# Editing a nanobody against VapD

The target is the bacterial endoribonuclease VapD.

Target sequence: MYAIAFDLDQDMLEQTYHVPSYQNAYGDIKKALEAHGFTRQQGSVYFGDVSKVDAVSCVLAVMDLAKKNPWFAPSVQDIRMLRIEENNDLMPAVRKAVE

Starting nanobody, numbered sequentially rather than by an antibody scheme: QVQLQESGGGLVQAGGSLRLSCAASGSTDGIVVMGWYRQAPGKEREFVAAILDSGGTLYADSVKGRFTISRDNAKNTVYLQMNSLKPEDTAVYYCAVYPLTDTIISYWGQGTQVTVSS

Co-folded model of the target and the binder:
Amino acid sequence: MYAIAFDLDQDMLEQTYHVPSYQNAYGDIKKALEAHGFTRQQGSVYFGDVSKVDAVSCVLAVMDLAKKNPWFAPSVQDIRMLRIEENNDLMPAVRKAVE
Amino acid sequence: QVQLQESGGGLVQAGGSLRLSCAASGSTDGIVVMGWYRQAPGKEREFVAAILDSGGTLYADSVKGRFTISRDNAKNTVYLQMNSLKPEDTAVYYCAVYPLTDTIISYWGQGTQVTVSS
């Protein structure tokens, strides 16, 4: 399974986004990545549908996102494609710890 | 519509080299990514390498330092130079190309067999 994880520079986003409500940028990113078969998991981490998304799909999704949203390239601080071998839920450990 | 033809596969001894080629024809305007995937018997297809029209490259960890991807934009051709081949590299190698016009459109070749004997 592939994931995309990114980090935005908030100061650059405030300067480059086309309206003062720059928090809408995260909604624009969500819409763009969902069109490419990704689903938001946590914060700025998106998981690709294993039936649709591979390594090149990640590249194309990021290129399309940046091309359609001129504020994205100056505002993105880091963006990575991650190959995930195992995805385990740790909520049971958290719950156990506070019993 | 894009048609892809792979070539350059074959049988080679471990430590040897092969060069794969993939020529794209048809409606090739706007191809932004060209790449290689491989599928070994009983395994899922896996990413090998990709190259952007700007020259940026991506490699799977298993091939970094051994494989080199390149492209000739004028000929719409992508190449994969495979050095220091291992038996684990044995697979059918597929060329894929991607236009940046619609995120669901990709074009694939029929594949070329690479066999690395020990």
């Amino acid at each position: 399974m592939y994931a995309i994880a990114f980090d935005l520079d908030q100061d650059m986003l405030e300067q480059t986004y086309h309206v003062p409500s720059y928090q809408n940028a995260y909604g624009d990113i969500k819409k763009a990545l969902e069109a490419h078969g990704f689903t938001r998991q946590q914060g700025s981490v998106y998981f690709g549908d294993v039936s649709k998304v591979d390594a090149v799909s990640c590249v194309l999704a990021v290129m399309d996102l940046a091309k359609k949203n001129p504020w994205f390239a100056p505002s993105v601080q880091d963006i990575r494609m991650l190959r995930i071998e195992e995805n385990n839920d740790l909520m049971p450990a958290v719950r156990k710890a506070v019993e | 519509q894009v048609q892809l033809q792979e070539s350059g596969g074959g049988l080679v001894q471990a430590g040897g080299s092969l060069r794969l080629s993939c020529a794209a024809s048809g409606s090739t305007d706007g191809i932004v990514v060209m790449g290689w995937y491989r599928q070994a018997p009983g395994k899922e297809r896996e990413f090998v390498a990709a190259i952007l029209d700007s020259g940026g490259t991506l490699y799977a960890d298993s091939v970094k330092g051994r494989f080199t991807i390149s492209r000739d934009n004028a000929k719409n051709t992508v190449y994969l130079q495979m050095n220091s081949l291992k038996p684990e590299d044995t697979a059918v190698y597929y060329c894929a190309v991607y236009p940046l016009t619609d995120t669901i459109i990709s074009y694939w070749g029929q594949g070329t067999q690479v066999t690395v004997s020990s």

All structures and binding effects described here are computed, not measured.

## A50D/L100V

The starting nanobody cannot be placed reliably on VapD, so its contacts are unknown. What happens with an acid at CDR2 position 50 and a smaller hydrophobic residue at CDR3 position 100?

Result: The pair is predicted to impair binding. There is still no dependable pose to explain why, and the starting design stays.

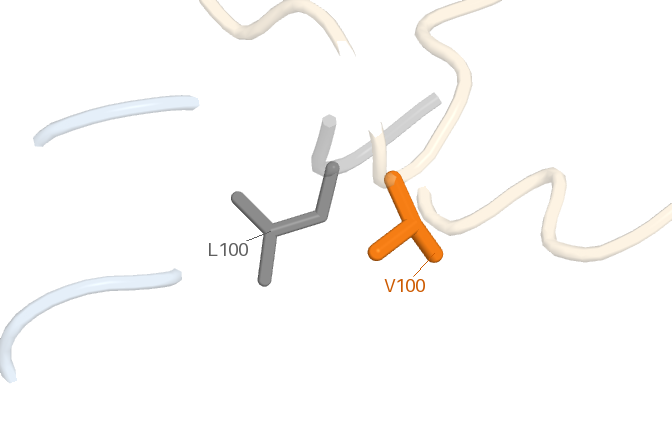
L100V with the old binder laid onto the new pose, the old side chain gray and the new orange; target residues, otherwise blue, are too distant to draw. The close-ups each come from a single predicted structure, whose polar contacts are dashed; the discussion ignores those that don't recur across predictions.

## Y98W/T101G

Neither Y98 nor T101, both in CDR3, has assignable contacts. What comes of enlarging one ring and removing the other side chain?

Result: The modelled interaction gets much stronger, making this the best design so far. W98 lies against target V56 and L60, while the G101 backbone hydrogen-bonds to target K67. The larger ring may cover the hydrophobic helix face while glycine lets the loop bend, but neither edit can be credited alone.

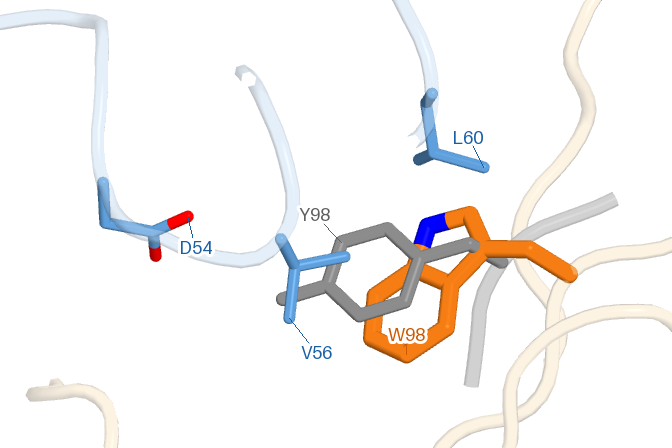
Y98W with target D54, V56 and L60.

## L52T

In CDR2, L52 rests against target V59 and M63. How does a smaller, more polar threonine fare?

Result: Predicted affinity is about the same, and leucine stays. T52 only grazes target V59, but binder L58 now reaches that residue, perhaps compensating.

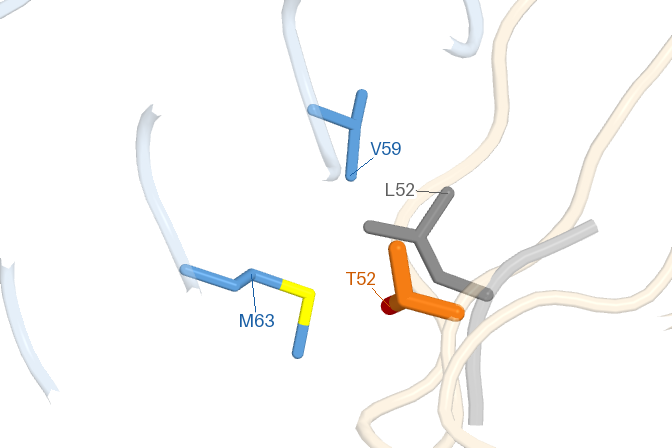
L52T with target V59 and M63.

## G101E/I104W

G101 makes a backbone hydrogen bond to target K67, and I104 touches target H36, L60 and D64. What do larger side chains do here?

Result: The combination is computed to be unfavorable and is dropped. E101 has no lasting contact, and W104 meets target H36 and K52, leaving L60 and D64. Binder T103 gains target H36, and binder D61 moves away from the like charge of target E85. The lost helix contacts may outweigh these gains.

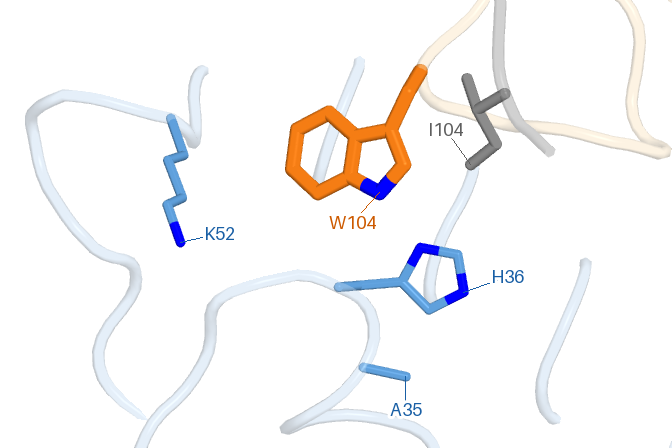
I104W with target A35, H36 and K52, the old binder laid onto the new pose.

## D102E

In CDR3, D102 forms a backbone hydrogen bond with target K68. Does the length of its acidic side chain matter?

Result: The edit is predicted to be harmless, without benefit, so D102 stays. E102 loses the bond and merely brushes target K67 and K68, suggesting that this bond is not essential.

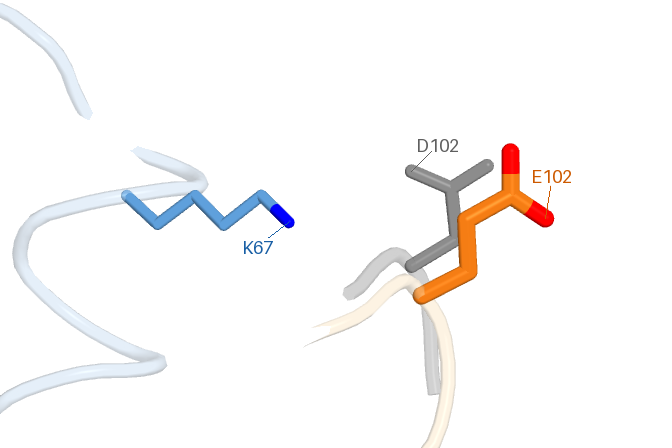
D102E with target K67.

## L58I

L58, in CDR2, sits against target A55 and M81. What if its branch point moves closer to the backbone?

Result: Predicted affinity is lower, and leucine is retained. I58 keeps target M81 but loses A55, so leucine's shape probably bridges the two better.

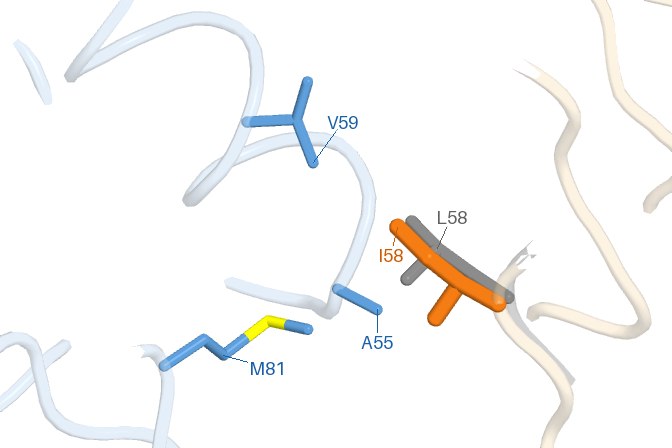
L58I with target A55, V59 and M81.

## G56L

Binder G56, in CDR2, makes no consistent contact with VapD. What does adding a leucine side chain do?

Result: The edit is predicted to improve binding and joins the best design so far. L56 has no consistent contact either, so contacts do not explain the gain. An effect on loop shape is one possibility.

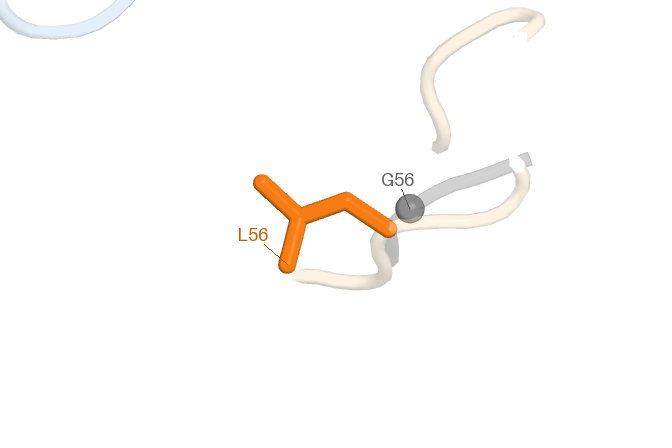
G56L, with no target residue near enough to draw.

## L52T alongside L56

With binder L56 in place, L52 touches only target V59. How does threonine fare in this setting?

Result: This time it is computed to be favorable, and it is carried forward. T52 just skims target V59, while binder V33 gains target V56 and L60, and binder L100 gains target D64. Binder F47 loses target D54. The smaller residue may let the nanobody settle differently, a benefit that apparently depends on G56L.

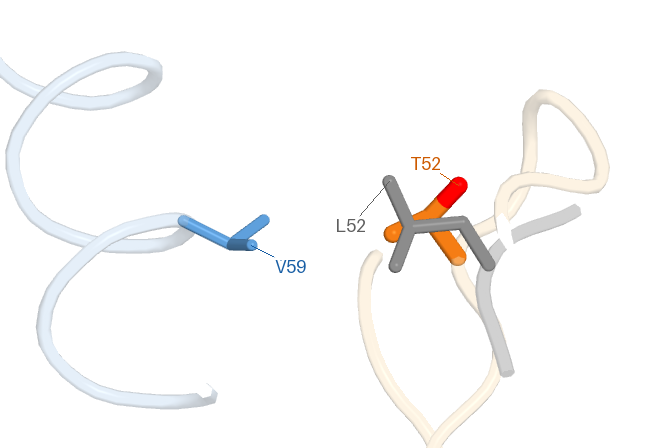
L52T with target V59.

## L56Q/I104Y

Binder L56 now lightly touches target V59, and I104 lies against target L60 and D64. What follows from substituting a polar amide and an aromatic ring?

Result: The modelled interaction gets weaker, and neither edit is kept. Q56 has no stable contact, and Y104 moves to target H36. Binder D61 gains target R83, but binder V33 loses target L60 and binder D102 loses its bond to target K68. Tyrosine leaves the L60 site as tryptophan did, hinting that rings fit poorly, though neither was tried alone.

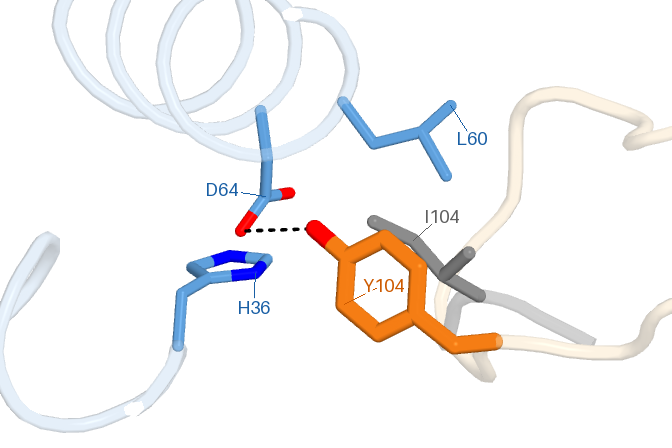
I104Y with target H36, L60 and D64.

## I104M

Can flexible methionine stand in for I104 against target L60 and D64?

Result: The swap is predicted to be harmful, so isoleucine stays. M104 touches the same residues, leaving the loss unexplained by contacts. A compact, stiffer side chain may fit more snugly.

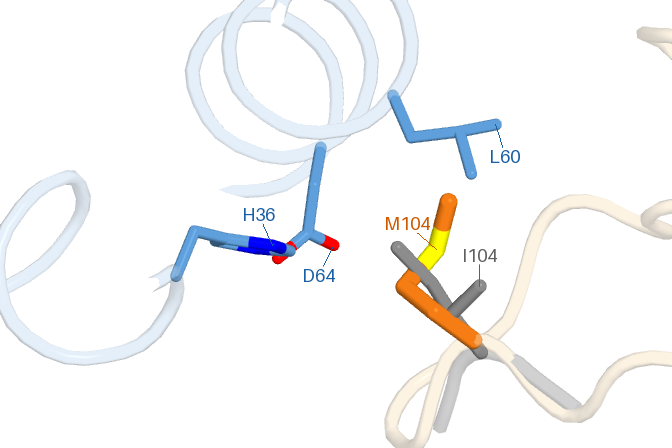
I104M with target H36, L60 and D64.

## I105L

Next along CDR3, I105 has no persistent target contact. Does its branching matter?

Result: Predicted binding is essentially unchanged, and I105 remains. L105 finds no steady partner either, which probably explains the tolerance.

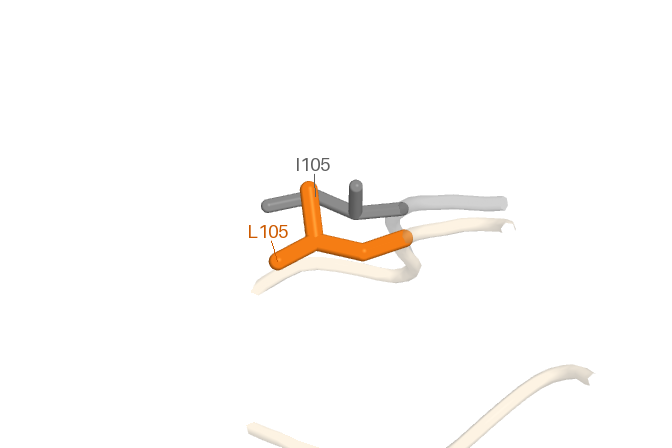
I105L, with no target residue near enough to draw.

## D102S

Binder D102 has a backbone hydrogen bond to the positively charged target K68. What happens without the aspartate's negative charge?

Result: The edit is computed to be neutral and is not adopted. S102 keeps the backbone bond, suggesting that the charge contributes little.

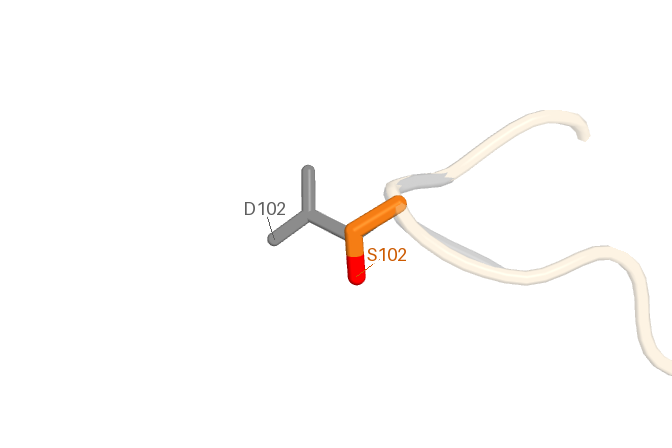
D102S, with no target residue near enough to draw.

## V33I/W98Y

V33 in CDR1 and W98 in CDR3 both press against target V56 and L60. What if the first grows while the second shrinks?

Result: Together the edits are predicted to impair binding, and both are discarded. Each position keeps its partners, I33 adds target V59, and binder I104 adds target H36. These extra contacts do not explain the loss. Tyrosine may cover less surface, or isoleucine may crowd the shared patch.

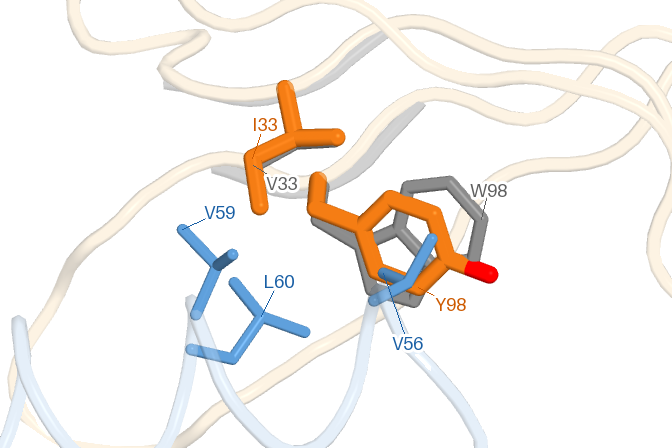
V33I/W98Y with target V56, V59 and L60.

## V32I

In CDR1, V32 meets target M63. What does one more carbon do?

Result: Predicted affinity is lower, so valine stays. I32 touches target L60 as well as M63, and binder F47 and D61 gain target D54 and R83, respectively. However, binder L100 loses target D64. The added bulk may tilt the nanobody at the expense of CDR3.

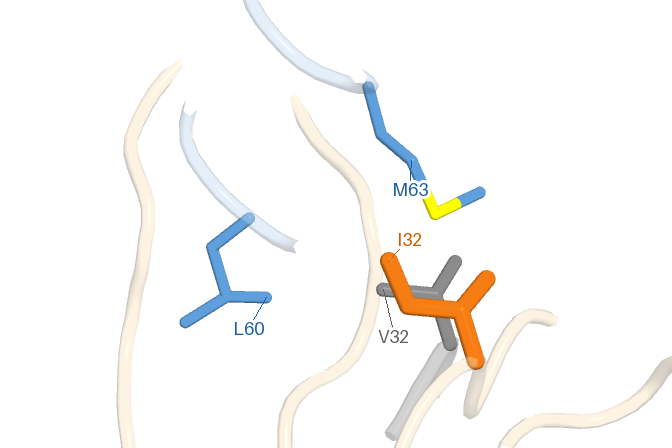
V32I with target L60 and M63.

## A50D

Binder A50 makes glancing contact with target V56. How does aspartate fare as a single edit?

Result: It is computed to be strongly unfavorable, and alanine stays. The nanobody can no longer be placed reliably. A likely reason is the cost of stripping water from a charged group beside a hydrophobic valine.

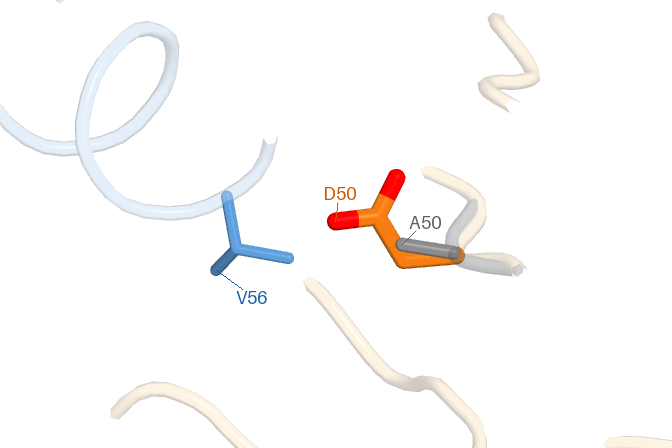
A50D with target V56, the variant laid onto the earlier design's pose.

## L58D

Binder L58 spans target A55 and M81. What does a short, charged side chain do there?

Result: The modelled interaction gets far weaker, with no trustworthy pose, and the edit is dropped. Together with L58I, this suggests that the site favors both hydrophobicity and leucine's particular shape.

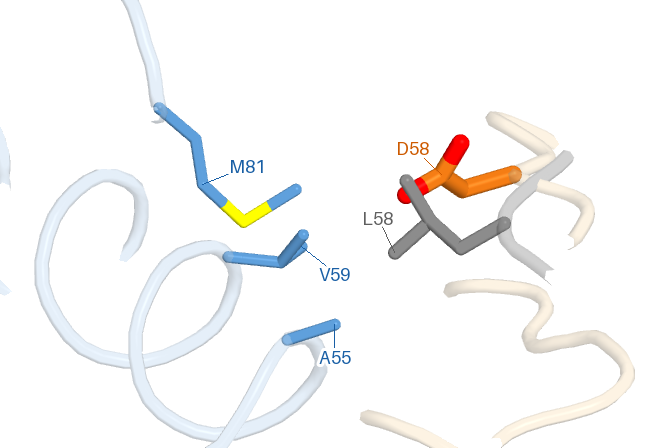
L58D with target A55, V59 and M81.

## What VapD wants from a binder

The best design overall carries L52T/G56L/Y98W/T101G. It has a confidently modelled interface and is predicted to bind far better than the start.

Final sequence: QVQLQESGGGLVQAGGSLRLSCAASGSTDGIVVMGWYRQAPGKEREFVAAITDSGLTLYADSVKGRFTISRDNAKNTVYLQMNSLKPEDTAVYYCAVWPLGDTIISYWGQGTQVTVSS

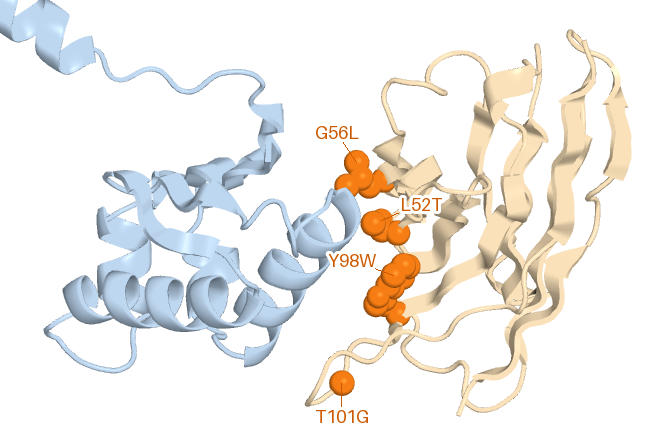
The whole final complex, with VapD pale blue, the nanobody pale orange and side chains that differ from the start as orange spheres.

The predictions favor closely fitted hydrophobic side chains along the target helix from A55 to K68. Binder W98 and V33 share target V56 and L60, while binder V32 meets target M63. Binder L100 covers target M63, D64 and K67, and binder I104 sits against target L60 and D64. At the helix's start, binder L58 bridges target A55 and M81, and the nanobody's framework aromatics Y37 and F47 both touch target V56.

Polar contacts border this core. Binder Y37 hydrogen-bonds to target D54, and binder D61 forms a salt bridge with target R83, despite the like charge of nearby target E85. Binder L100 and D102 make backbone hydrogen bonds to target K67 and K68, respectively.

In the binder's loops, the predictions favor tryptophan at 98 paired with glycine at 101, and threonine at 52 once leucine occupies 56. Positions 102 and 105 tolerate the substitutions tried. The predictions argue most strongly against aspartate at 50 or 58, and less conclusively against aromatic rings at 104. Even V32I, L58I and I104M lower predicted affinity, so this surface appears to want the right shape as well as hydrophobicity.